# Mutating a minibinder against a bacterial response regulator

Our target was a bacterial response regulator, with this sequence: MSKQKRILIIEDDVYIRDLYAEILGEAGYDVATAVDGEEGLVKAKIGGYHLILLDVMMPKLDGLGVLHGLQQNPPQNPNGQVILLTNLAQDEVVQEALKTGANDFVIKSDLNPQELLTRLESYLT

We started from this minibinder: DEAEDAGLPPEERARRKKHRRLRALFAWIFLMAFKANGDKPTEEMYERVVAEQRAKKNPDDAKLFVKVAKKLFKRMKRDDRARRARQ

Folding the sequences together gives this model.
Amino acid sequence: MSKQKRILIIEDDVYIRDLYAEILGEAGYDVATAVDGEEGLVKAKIGGYHLILLDVMMPKLDGLGVLHGLQQNPPQNPNGQVILLTNLAQDEVVQEALKTGANDFVIKSDLNPQELLTRLESYLT
Amino acid sequence: DEAEDAGLPPEERARRKKHRRLRALFAWIFLMAFKANGDKPTEEMYERVVAEQRAKKNPDDAKLFVKVAKKLFKRMKRDDRARRARQ
């Protein structure tokens, strides 16, 4: 019952995407994935995700593009928080994304899987 | 897999969950160490990462780390070969 929340992972790196999906699925979450920003935006516009993990750098449509798309056409069924996945905290793109609707960011190399899980659970309120 | 654990005694479920978490940790360690050195899956980088990590672990953990790393490295090599063939 307590683990029925839905999480969308928008990440183009197959190894990272698979790892995160496995960690969150093992924790009992309903996990959906997208391999790029175009697929991610389509899924995010359906809405109803309690958390969206959004990679900053992706082919076709990057993380900023996804945020702009959601801002321009918000889903009728709202999403929860959007957390950026990034390699660098001080990237100008990350700062612009935070101004465009992202709620926070995580540096992928800073948090091991258990630390990531704990951090993400803090956003699922 | 949590579905495969259904019906097992609580202690066995806990042991299997801990093992899956340990595999996830080892996968993360390998991926972060490997990606910090570029995007080509070279045998030299694989051997260096594996040697460093084995030295830090007890024998059982080292064995599991090598198993996880080898599986990921094989996948990376296969994917890289496929990508280059398309160029």

All the structures and outcomes here were computed rather than measured, so real binding may differ.

## Along the binder's first helix

We began with R21E, in the binder's first helix. Next to the starting design, this mutant was predicted to bind the target far better. The arginine had made a hydrogen bond to the target's Q114, while the glutamate only grazed that residue, so the contacts alone did not explain the gain. One possibility is that this spot suited a negative charge better than a positive one. We kept R21E in the baseline, meaning the best design so far, on which each new mutant was built.

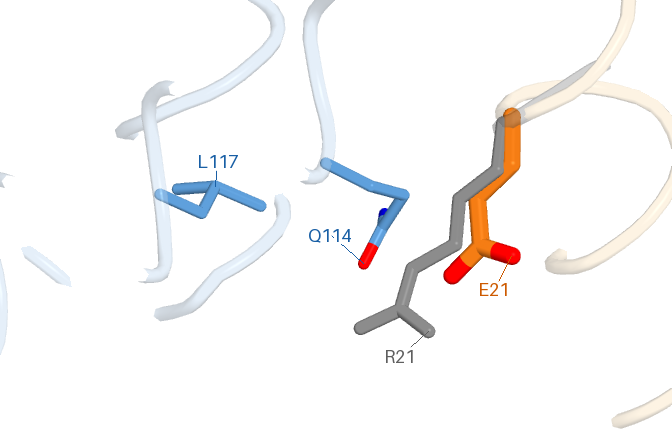
R21E beside the target's Q114 and L117, with the old side chain in gray, the new one in orange and target residues in blue. Each close-up shows one of several predicted models, with close polar atoms joined by dashes; a bond that most other predictions lack is treated as absent in the text.

Further along the helix came W28Q, and as a result a great deal of predicted affinity was lost. The tryptophan had rested against the target's L19, S109, L111, N112 and P113, with hydrogen bonds to the backbone of K108 and L111. With glutamine, the binder could not be placed reliably, so we had no new contacts to read. Glutamine can form hydrogen bonds too, which suggested that the missing ingredient was the broad aromatic ring. W28 stayed.

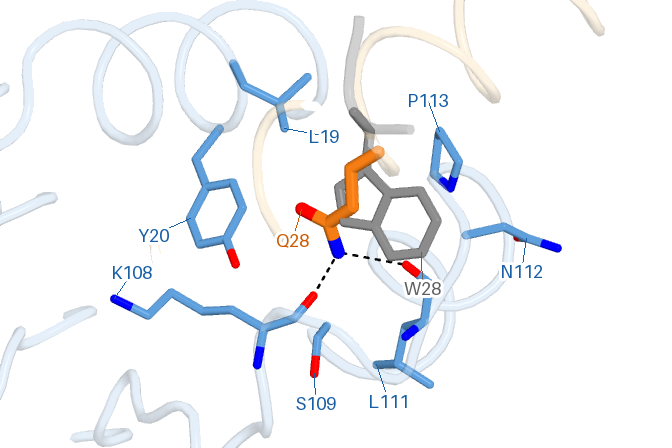
W28Q among the target's L19, K108, S109, L111, N112 and P113.

As for L31I, this mutant was modelled to bind more tightly than the baseline. Leucine had lain against the target's Y15 and I16, whereas isoleucine met Y15 and L19. Its neighbours on the binder picked up contacts too: M32 with the target's I16, F34 with Y15, and K35 with D13. Isoleucine branches closer to the backbone, and that shape may have let this stretch of helix settle more snugly on the hydrophobic surface. L31I joined R21E in the baseline.

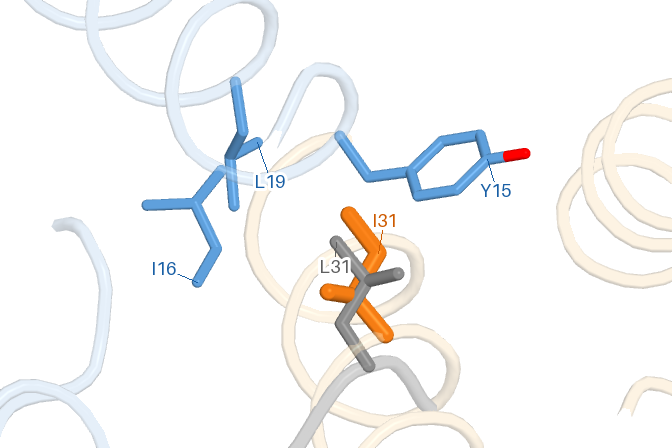
L31I with the target's Y15, I16 and L19.

We computed L25N against this baseline, and the outcome was essentially flat for binding. The leucine had leaned on the target's loop residue N112, while the polar asparagine only brushed N112 and P113. That leucine contact apparently contributed little. With nothing gained, we kept L25.

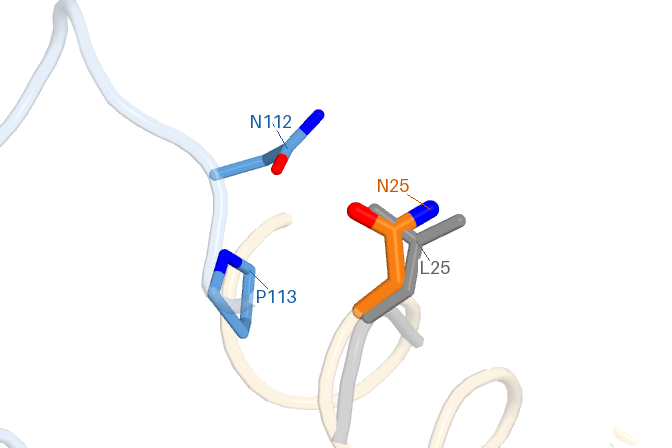
L25N near the target's N112 and P113.

At the same position, the L25I mutant was predicted to bind about as well as the baseline. Isoleucine traded the contact with the target's N112 for one with P113. A proline ring is a reasonable partner for a hydrophobic side chain, but leucine, asparagine and isoleucine all fared alike, so the position seemed undemanding. Again, leucine stayed.

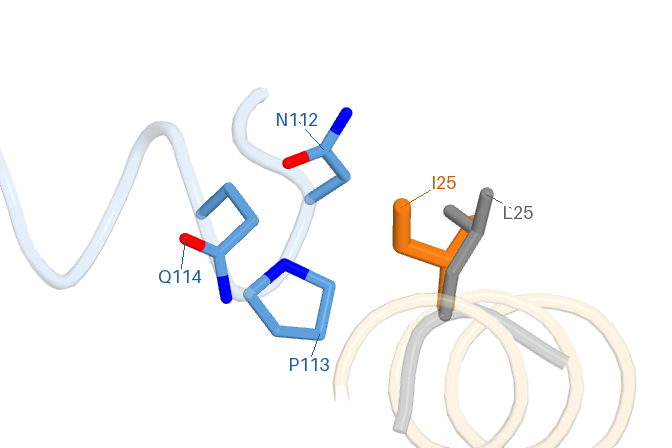
L25I alongside the target's N112, P113 and Q114.

## The N-terminus and the approach to the target's P113

With D1S, in the loop at the binder's N-terminus, expected affinity was neither gained nor lost. In the starting design, this aspartate had sat near the target's E26, so you might have expected some relief from removing a like charge. In the baseline, though, it barely reached E26, and the same was true of serine. Any repulsion was probably weak, and we left D1 alone.

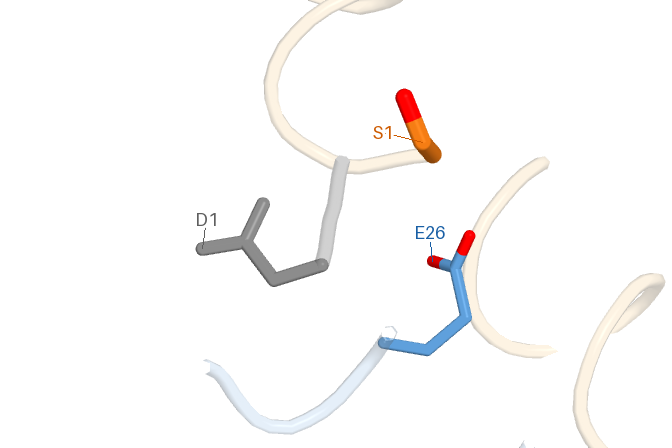
D1S near the target's E26, with the old binder laid onto the new pose.

Back in the first helix, A24G gave a mutant modelled to bind much like the baseline. Alanine's methyl group had sat against the target's P113, whereas glycine only skimmed L19 and P113. The salt bridge between the binder's R20 and the target's E26 disappeared as well. We inferred that neither lost interaction bore much load, and the baseline retained its alanine.

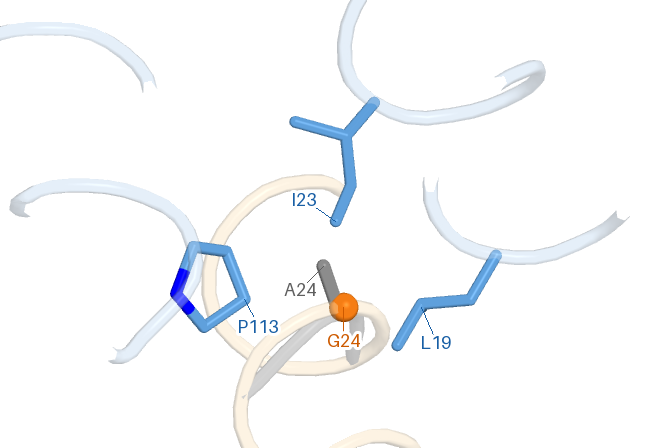
A24G facing the target's L19, I23 and P113.

## The binder's third helix

When we compared M76R with the baseline, the computed outcome was negative for binding. Methionine, in the third helix, had nestled against the target's Y15. Arginine kept that contact and added a backbone hydrogen bond with Y15. Over in the first helix, however, M32 lost its packing against the target's I16, and K35 its packing against D13. The long, charged side chain may have shifted how the binder sat, costing more than the hydrogen bond returned. We stayed with methionine.

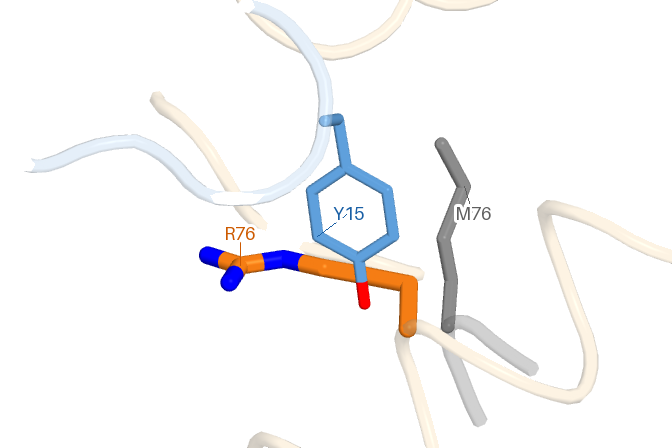
M76R beside the target's Y15.

In the same helix, the F73H mutant was expected to bind about as well as the baseline. Neither phenylalanine nor the more polar histidine made any lasting contact with the target, which probably explained the indifference. The mutation was not carried forward.

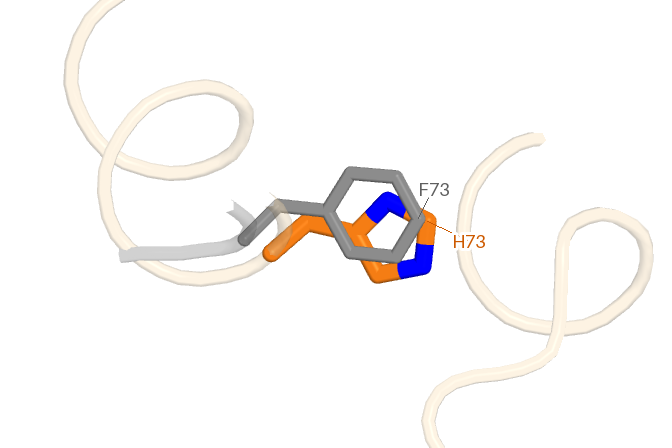
F73H, with no target residue close enough to be drawn.

## Opposite the target's Q114 and E26

We returned to the first helix with E21D, and predicted affinity hardly moved. In the current baseline, the glutamate rested against the target's Q114, and the shorter aspartate scarcely reached it. Now recall the arginine we started with here. The two acids performed alike despite their different reach, which fitted the idea that gaining a negative charge, or simply shedding arginine, mattered more than touching Q114. We kept E21.

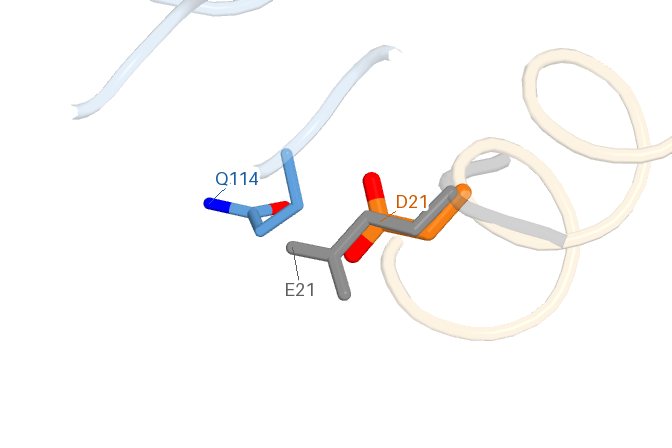
E21D next to the target's Q114.

Next door, R20S gave a binder modelled to hold the target just like the baseline. Arginine had formed a salt bridge with the target's E26, and serine replaced it with a hydrogen bond to the same residue. Salt bridges at protein surfaces often give little net benefit, because water already stabilizes the separate charges, and that may have applied here. R20 remained.

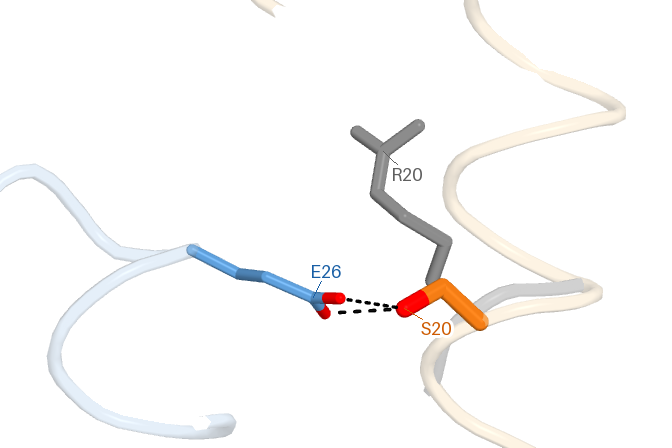
R20S opposite the target's E26.

We then computed R20K against the baseline, and binding came out level. Lysine preserved arginine's salt bridge to the target's E26 and also laid its side chain against that glutamate. A positive residue is a natural match for an acid, but neutral serine had done as well, so the pairing seemed optional. Lysine was not adopted.

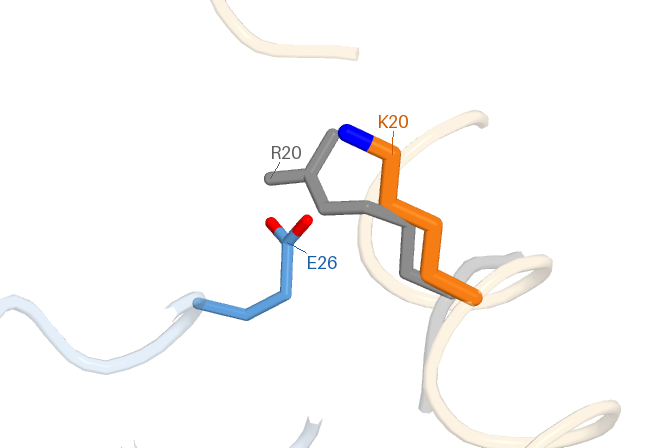
R20K with the target's E26.

At the N-terminus, the D1F mutant was predicted to bind no better and no worse than the baseline. Aspartate had made only glancing contact with the target's E26, and phenylalanine made similarly faint contact with E22 and E26. Those acidic side chains presumably offered little to an aromatic ring on the end of a chain. D1 stayed in place.

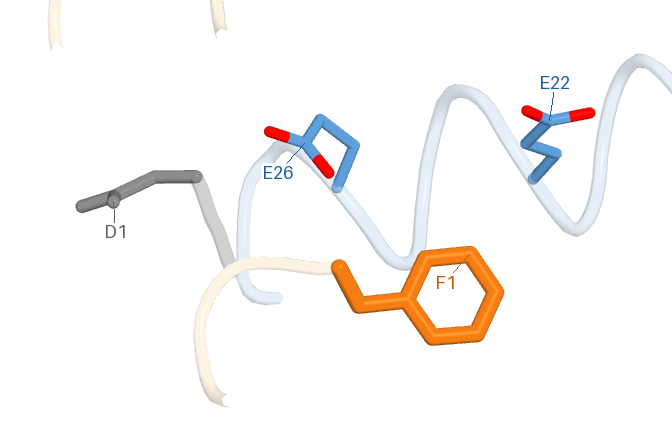
D1F near the target's E22 and E26, with the old binder superimposed on the new pose.

As a result of R20W, modelled affinity was neither gained nor lost. The salt bridge to the target's E26 gave way to a hydrogen bond with E22 and packing against E22, I23 and E26. The binder's K35 also gained contact with the target's I16. The new interactions may simply have balanced what was given up; in any case, a more extensive interface did not make a better design. We kept arginine.

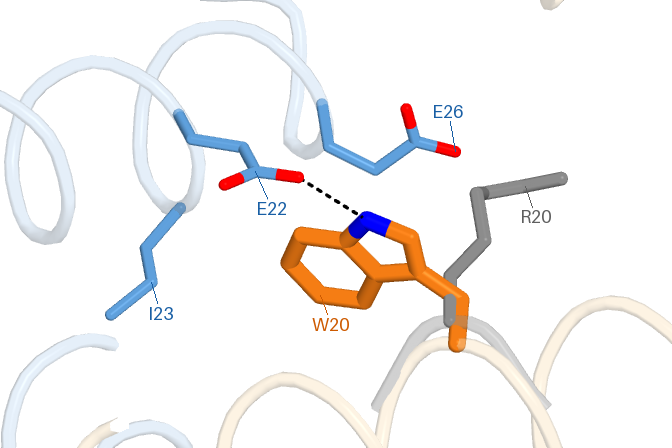
R20W alongside the target's E22, I23 and E26.

Turning to D1G, we found a mutant expected to bind much as the baseline did. Where aspartate had only grazed the target's E26, glycine made a backbone hydrogen bond to it. Chain ends tend to be mobile, so such a bond may have been worth little. Like serine and phenylalanine, glycine gave us no reason to replace D1.

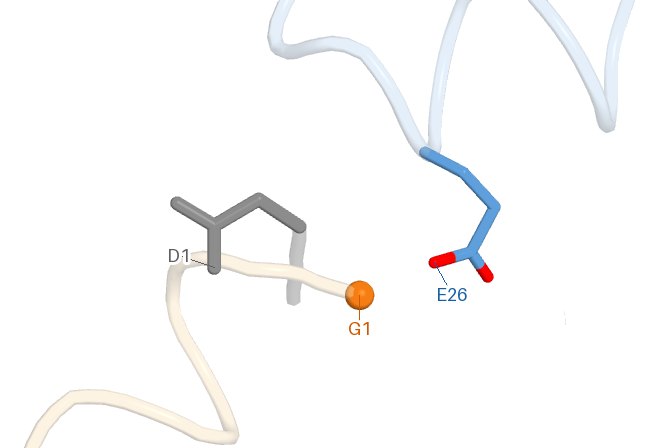
D1G by the target's E26, with the old binder overlaid on the new pose.

## Against the target's loop at L111 and N112

We compared W28Y with the baseline, and the computed outcome was flat for binding. The baseline's tryptophan lay against the target's L19, S109, L111, N112 and P113, with a hydrogen bond to the backbone of L111. Tyrosine kept that packing except at S109, and made hydrogen bonds to the backbone of K108, S109 and L111. Set beside the glutamine result, this suggested that the site needed a large aromatic ring, with a polar group able to engage the target's backbone. Tryptophan remained.

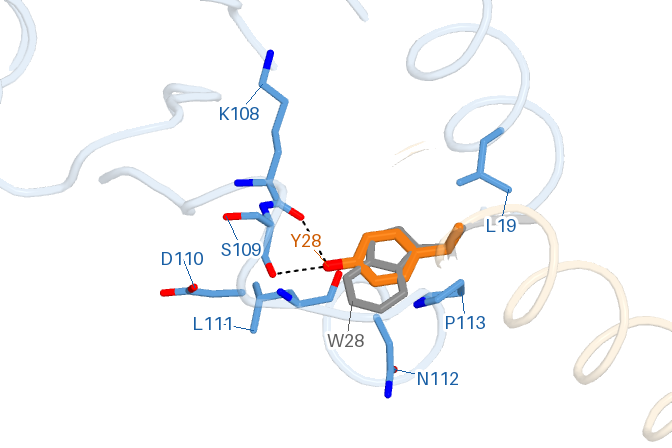
W28Y among the target's L19, K108, S109, L111, N112 and P113.

## The whole interface

The best design overall carried R21E and L31I, and was predicted to bind far better than the start. Here is its sequence: DEAEDAGLPPEERARRKKHRELRALFAWIFIMAFKANGDKPTEEMYERVVAEQRAKKNPDDAKLFVKVAKKLFKRMKRDDRARRARQ

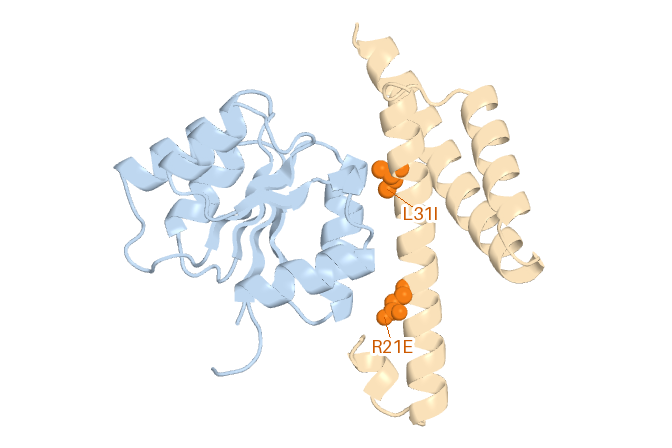
The whole final complex, with the target in pale blue, the binder in pale orange and the side chains changed by R21E and L31I as orange spheres.

So what did this target want from a binder? The predictions favored an aromatic anchor at binder position 28, either tryptophan or tyrosine, between the target's L19 and its stretch from K108 to P113. They favored an acid at position 21, near the target's Q114, with glutamate and aspartate serving alike. At position 31 they preferred isoleucine to leucine, facing the target's Y15 and L19.

That Y15 was also surrounded by the binder's F34, R75 and M76, with a hydrogen bond from D79. Nearby, the binder's M32 met the target's I16 and S109, while K35 and R75 formed salt bridges with the target's D13 and D18, respectively. Of these supporting residues only M76 was varied, so the importance of the others remained untested.

Binder positions 1, 20, 24, 25 and 73 tolerated everything we tried, without improving. What the predictions advised against was arginine at 21, glutamine in place of the ring at 28, and arginine in place of the uncharged methionine at 76.